Shaping a minibinder against a DUF5655 domain-containing protein

The target was a DUF5655 domain-containing protein from unclassified Bacteroidales.

Target sequence: MEKAEVVEEESQNNGIVTTEEELEGFYIVKSILRPHIDPKRITYRDAVSYFTILVDDNNRKLVCRLYFNTPSKKISFFDNDKKENKCKLNHLDDIYSYSQELIGGIAKYAEGNNQ

Starting binder: MSERERREREEFVERFAELARRLDDEAIDELLDALDELADSDEGGRSERARLFREAAKAVIREARRRSQ

Here is the predicted structure of the unmutated complex.
């Protein structure tokens, strides 16, 4: 009952490793959105150069992307035409300054789930 | 994997590394976005081609970091 579990990371998760920084950014986004959507609906899918935050694990319900592995760290948002608008981040806490973009981005997915 | 296939993969990846050395940060960001989209969409990211795009993206990131620091 002690030992490290033998965990087989079988998933060839596309050879992508989620970083602690990406998870920290994810948690900040969830904290901002918690009053507006059930936080359990906020999920993510990692890629090599970006970390996509989604509603309901659905690639068509995009919240934002975090670009923490690229030359300039960025967060991006999507309009109704799914056009991406990238914004520079100098620090993880800068995500809080984009709270309105995040909230606006999930409005169309947050039907009936406000608390 | 055959010797020819290994060489072809290495040449593919190296071309992206070479390209990254000549691109500015904005172009690198766009290149990485395209590579990740290609890798993610191809059979849910499980294909051999998707793996190749991911290797190219990693090479581009490595070169961009080397240049920045």
């Amino acid at each position: 009952m002690e030992k490290a579990e033998v965990v087989e990371e079988e998933s060839q998760n596309n050879g992508i490793v989620t970083t602690e920084e990406e998870l920290e950014g994810f948690y900040i986004v969830k904290s901002i959105l918690r009053p507006h959507i059930d936080p359990k609906r906020i999920t993510y899918r990692d890629a090599v150069s970006y970390f996509t935050i989604l509603v309901d694990d659905n690639n068509r319900k995009l919240v934002c992307r975090l670009y923490f592995n690229t030359p300039s760290k960025k967060i991006s948002f999507f309009d109704n035409d799914k056009k991406e608008n990238k914004c520079k981040l100098n620090h993880l806490d800068d995500i809080y300054s984009y709270s309105q973009e995040l909230i606006g981005g999930i409005a169309k997915y947050a039907e009936g789930n406000n608390q | 994997m055959s010797e020819r296939e290994r060489r072809e993969r290495e040449e593919f990846v190296e071309r992206f590394a070479e390209l990254a050395r000549r691109l500015d940060d904005e172009a690198i960001d766009e290149l990485l976005d395209a590579l990740d989209e290609l890798a993610d969409s191809d059979e849910g990211g499980r294909s051999e081609r998707a793996r190749l795009f991911r290797e190219a993206a990693k090479a581009v990131i490595r070169e961009a970091r080397r240049r920045s620091q």

All structures here were modeled, so every effect on binding is a prediction, not a measurement.

The first mutant was p.Leu32Ala, in the binder's second helix. The starting design had no reliable pose from which to read the leucine's contacts. Against that design, the mutant was predicted to bind tighter, and it became the working design. Ala32 just grazed target Ser49, so the smaller side chain probably let the helix settle closer.

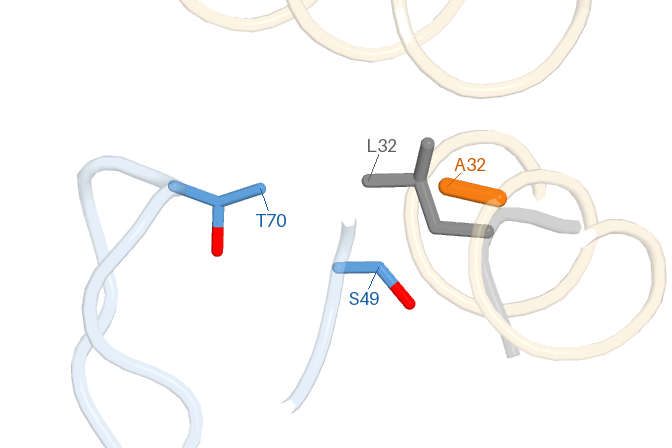
p.Leu32Ala near target Ser49 and Thr70, with the old side chain gray, the new one orange and target residues blue. In every panel, a dashed line is a polar contact in that particular model; the text counts only contacts that most of the models share.

Next came p.Lys58Trp in the third helix, where the lysine lay against target Gly15 and Val48. The predicted outcome was a decline in binding, and Lys58 stayed. No dependable pose emerged, perhaps because a rigid indole fitted poorly where a flexible chain had followed the loops.

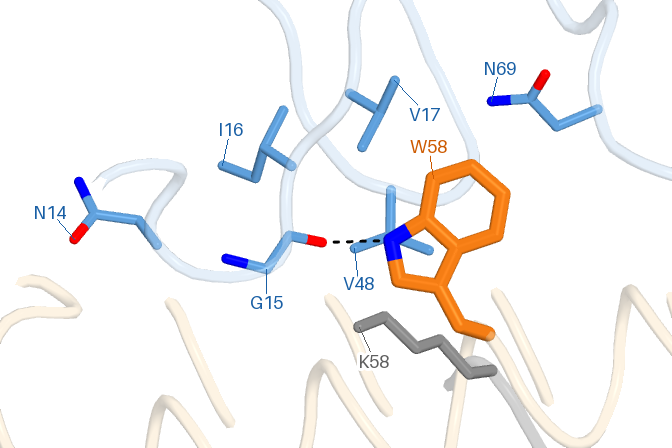
p.Lys58Trp with target Gly15, Ile16 and Val48.

The replacement p.Arg65Lys changed a third-helix arginine that hydrogen-bonded to the backbone of target Asn69. The working design was predicted to remain the better binder. The mutant could not be placed with confidence, suggesting that charge alone did not substitute for arginine's reach and flat hydrogen-bonding group.

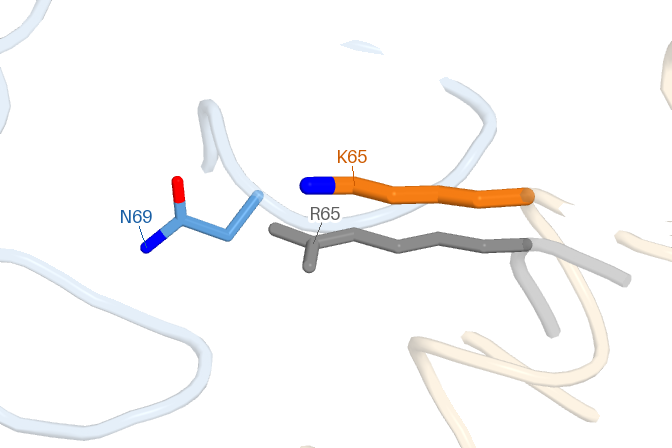
p.Arg65Lys beside target Asn69.

In p.Asp36Met, the second-helix aspartate had nestled against target Ala47 through Tyr50, hydrogen-bonding to the backbone of Val48 and Ser49 and to the Ser49 side chain. This mutant was predicted to bind far more weakly and was dropped. Its pose was uncertain. A short carboxylate suits a loop presenting backbone amides, and methionine presumably could not supply that anchor.

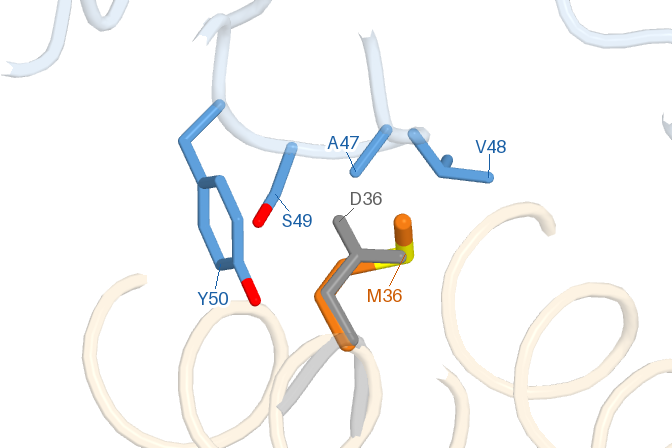
p.Asp36Met, superposed at target Ala47, Val48, Ser49 and Tyr50.

One turn away, p.Asp33Ala removed a hydrogen bond to target Ser49, packing on Tyr67 and a salt bridge with Lys86. Modeled binding improved, and the replacement was kept. Ala33 packed on target Tyr50 and hydrogen-bonded to Ser49 through its backbone, although binder Ile61 lost touch with Val48. A nonpolar side chain apparently suited the space beside the tyrosines better than a charge.

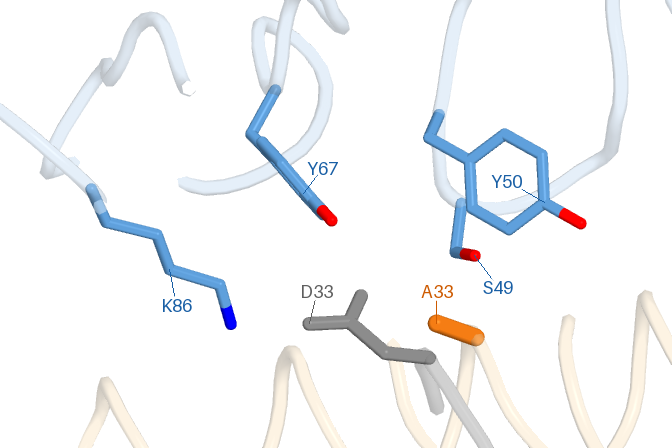
p.Asp33Ala among target Ser49, Tyr50, Tyr67 and Lys86.

Then came p.Asp25Asn+p.Glu30Ala+p.Asp36Asn+p.Arg65Phe. Binder Asp25 had no steady partner, Glu30 brushed target Lys86, Asp36 gripped the Ala47–Tyr50 segment, and Arg65 bonded to the Asn69 backbone. The working design was predicted to be much the better binder and was retained. The mutant had no trustworthy pose. Losing the Asp36 carboxylate was a plausible cause, but the replacements could not be judged separately.

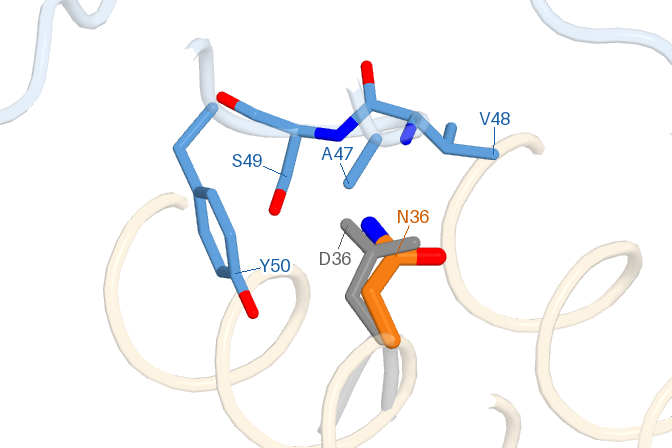
p.Asp36Asn, superposed at target Ala47 through Tyr50.

With p.Asp40Glu, a second-helix acid that only skimmed target Asn59 was lengthened. The mutant was predicted to bind tighter and became the working design. Glu40 made only glancing contact with target Tyr50, and binder Lys58 stopped packing on Gly15, so the contacts did not explain the gain.

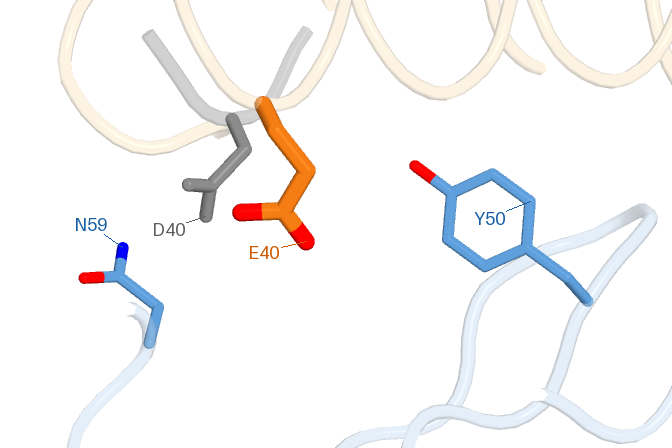
p.Asp40Glu with target Tyr50 and Asn59.

The same lengthening, p.Asp29Glu, was applied to a second-helix residue salt-bridged to target Lys74. The predicted result was an improvement, and it was carried forward. Glu29 paired with both Lys74 and Lys86, hydrogen-bonded to Thr70, and packed on Tyr67 and Lys74. The extra methylene seemed to bring the carboxylate within reach of both target lysines.

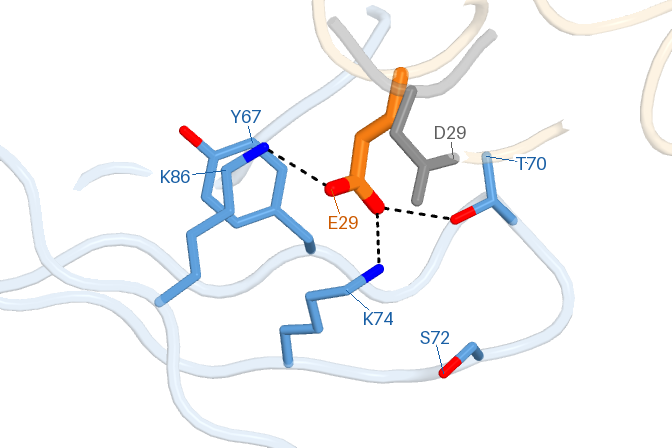
p.Asp29Glu among target Tyr67, Thr70, Lys74 and Lys86.

The replacement p.Glu29Phe put an aromatic ring in place of that glutamate and its links to target Tyr67, Thr70, Lys74 and Lys86. The working design was expected to bind far better, so Glu29 stayed. Phe29 rested on Thr70 and Pro71 instead. Binder Glu30 picked up Lys86, but Ile61 came off Ser49 and Ser68 off Pro71. The ring probably left the site's polar groups unsatisfied and disturbed the neighboring helix.

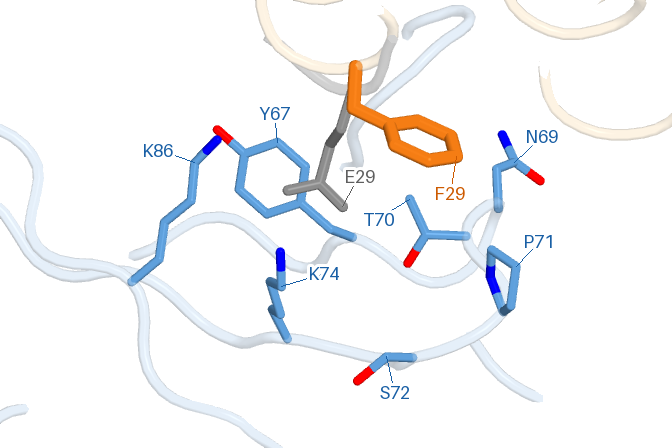
p.Glu29Phe with target Thr70, Pro71, Lys74 and Lys86.

In p.Asp25Glu+p.Ala27Gly+p.Arg65Trp+p.Ser68Ala, the old Asp25 had grazed target Pro71 and Ala27 had no lasting contact. Binder Arg65 by now only brushed Asn69, while Ser68 packed on Pro71. The mutant was predicted to bind tighter, and the whole set was kept. Glu25 packed on target Thr70 and Pro71 and hydrogen-bonded to the backbone and side chain of Ser72. Trp65 lay along Asn69 through Pro71, bonding to the Asn69 backbone. Ala68 still met Pro71, Gly27 had no steady partner, and a like-charge approach of binder Glu37 to target Glu84 disappeared. Fuller coverage of this loop likely helped, though no single replacement could be credited.

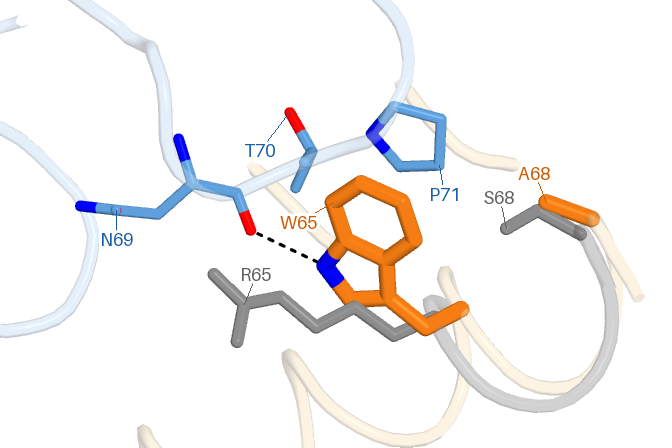
p.Arg65Trp+p.Ser68Ala at target Asn69, Thr70 and Pro71.

The next mutant was p.Glu30Pro+p.Asp36Gln+p.Glu40His+p.Arg54Lys. Binder Glu30 had lightly touched target Lys86, and Glu40 Ala47 and Tyr50. Asp36 held its usual loop, and Arg54, in the third helix, packed on Ile16 and Val48. Predicted binding declined sharply, and the mutant was discarded. It docked differently, with Gln36 bonded to the backbone of target Glu24, His40 on Tyr96, Lys54 paired with Asp93, and Pro30 without steady contact. Loss of the aspartate anchor may have released the old pose, though the proline or the other replacements could have contributed.

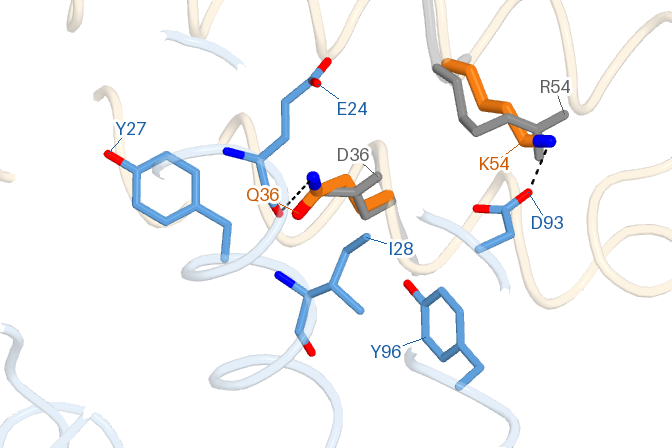
p.Asp36Gln+p.Arg54Lys, superposed near target Glu24, Asp93 and Tyr96.

For p.Glu18Arg+p.Glu29Asn+p.Ala33Val+p.Ile61Leu, the first-helix Glu18 had no regular partner and Glu29 bridged the target lysines. Ala33 met target Ser49 and Tyr50, and Ile61 packed on Ser49. The mutant was predicted to roughly match the working design, which stood. Arg18 stayed clear of the interface, and Asn29 had only a hydrogen bond to Lys86. Val33 added Tyr67, while Leu61 added Val48 and Asn69. The extra packing may have offset the lost salt bridges.

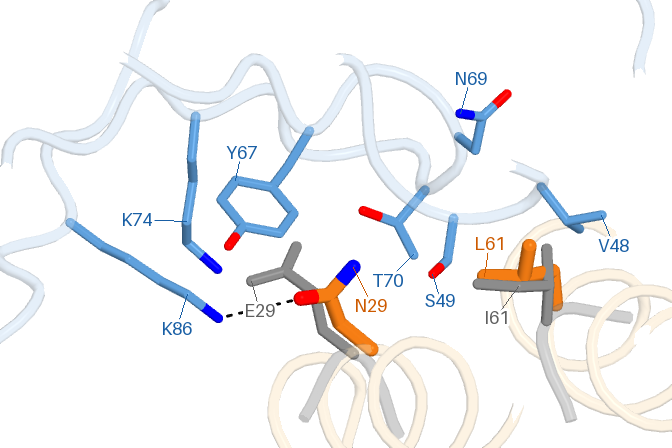
p.Glu29Asn+p.Ile61Leu with target Val48, Ser49, Asn69, Lys74 and Lys86.

Taken alone, p.Glu18Arg reversed the charge of a residue with no steady target contact. Mutant and working design were predicted to bind about equally, and Glu18 stayed. The arginine found no partner either, presumably being too distant to matter.

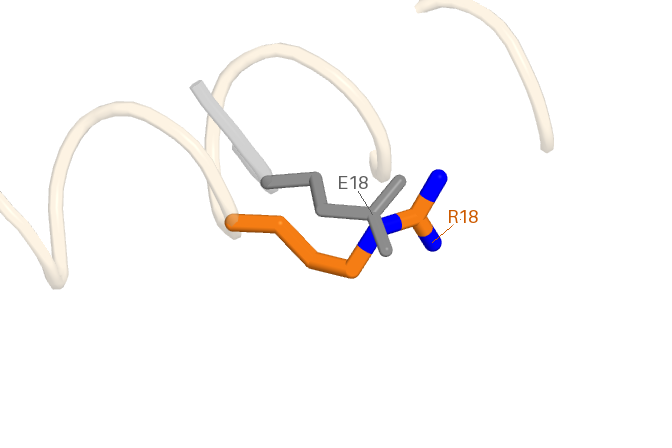
p.Glu18Arg, with no target residue close enough to draw.

In the third helix, p.Ala57Asn changed a methyl group packed against target Val48. The computed outcome was a steep decline in binding, so Ala57 was retained. No convincing pose remained; a larger, polar amide probably could not fit this snug hydrophobic contact.

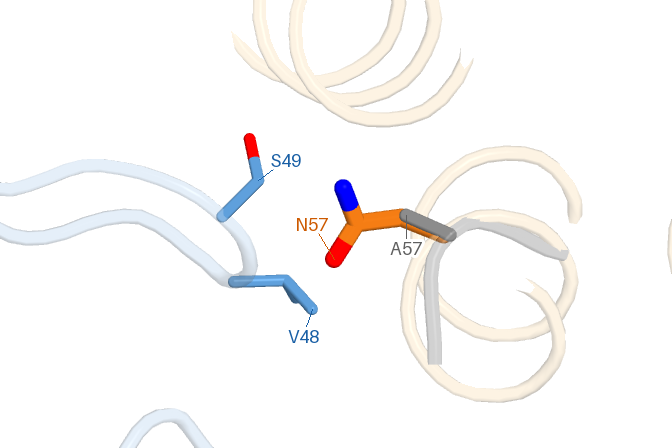
p.Ala57Asn, superposed beside target Val48 and Ser49.

The replacement p.Ala33Pro altered the alanine that packed on target Tyr50 and bonded to Ser49 through its backbone. The working design was predicted to be about matched and was left unchanged. Pro33, lacking an amide hydrogen, lost that bond but packed on Ser49, Tyr50 and Tyr67. Binder Glu29 gained a backbone hydrogen bond with Lys86 and Ile61 regained Val48, while Glu25 lost much of its hold on Thr70 through Ser72 and Glu37 again neared Glu84. Gains and losses apparently canceled.

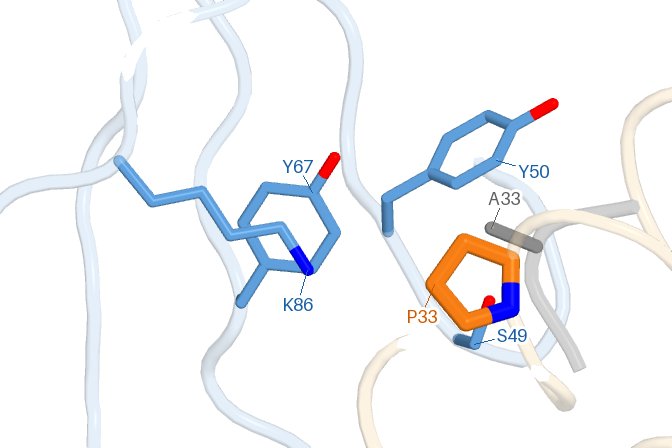
p.Ala33Pro among target Ser49, Tyr50, Tyr67 and Lys86.

With p.Phe53Tyr, a hydroxyl was added to a third-helix ring that made no consistent target contact. The mutant was predicted to bind about the same and was not adopted. Tyr53 likewise stayed off the target, which probably explained the indifference.

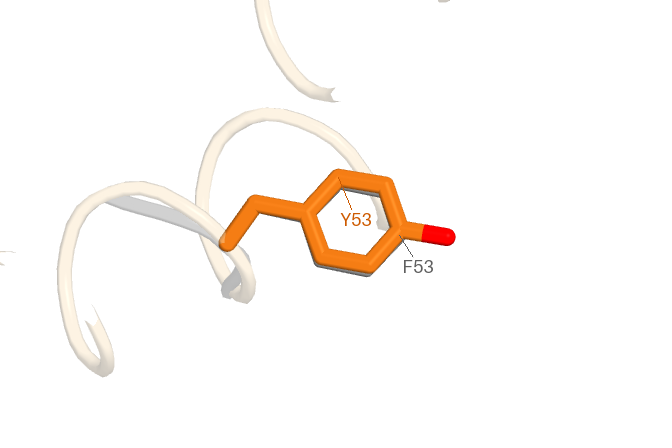
p.Phe53Tyr, with no target residue near enough to show.

The best design overall was therefore p.Asp25Glu+p.Ala27Gly+p.Asp29Glu+p.Leu32Ala+p.Asp33Ala+p.Asp40Glu+p.Arg65Trp+p.Ser68Ala. It had a confidently modeled interface and was predicted to bind far better than the start.

Final binder: MSERERREREEFVERFAELARRLDEEGIEELAAALDELAESDEGGRSERARLFREAAKAVIREAWRRAQ

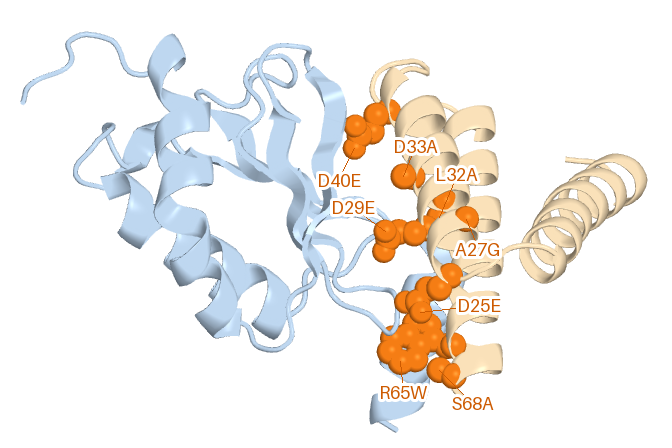
The final complex, with the target pale blue, the binder pale orange and the replaced side chains as orange spheres.

For this target, the predictions favored a binder whose second and third helices clasped the Ala47–Tyr50 segment. That meant aspartate at binder position 36 for hydrogen bonding, alanine at 32 and 57 for a close fit, and a compact nonpolar residue at 33. Binder Arg54, Lys58 and Ile61 supplied surrounding packing, and Glu37 paired with target Arg65. Toward target Lys74 and Lys86, position 29 favored glutamate, with asparagine tolerated alongside other replacements. The target's Asn69–Ser72 loop was well covered by Glu25, Trp65 and Ala68, favored as part of a set. The models argued against replacing Asp36, and against leucine at 32, aspartate at 33, aromatic bulk at 29 or 58, a larger polar residue at 57, and lysine at 65.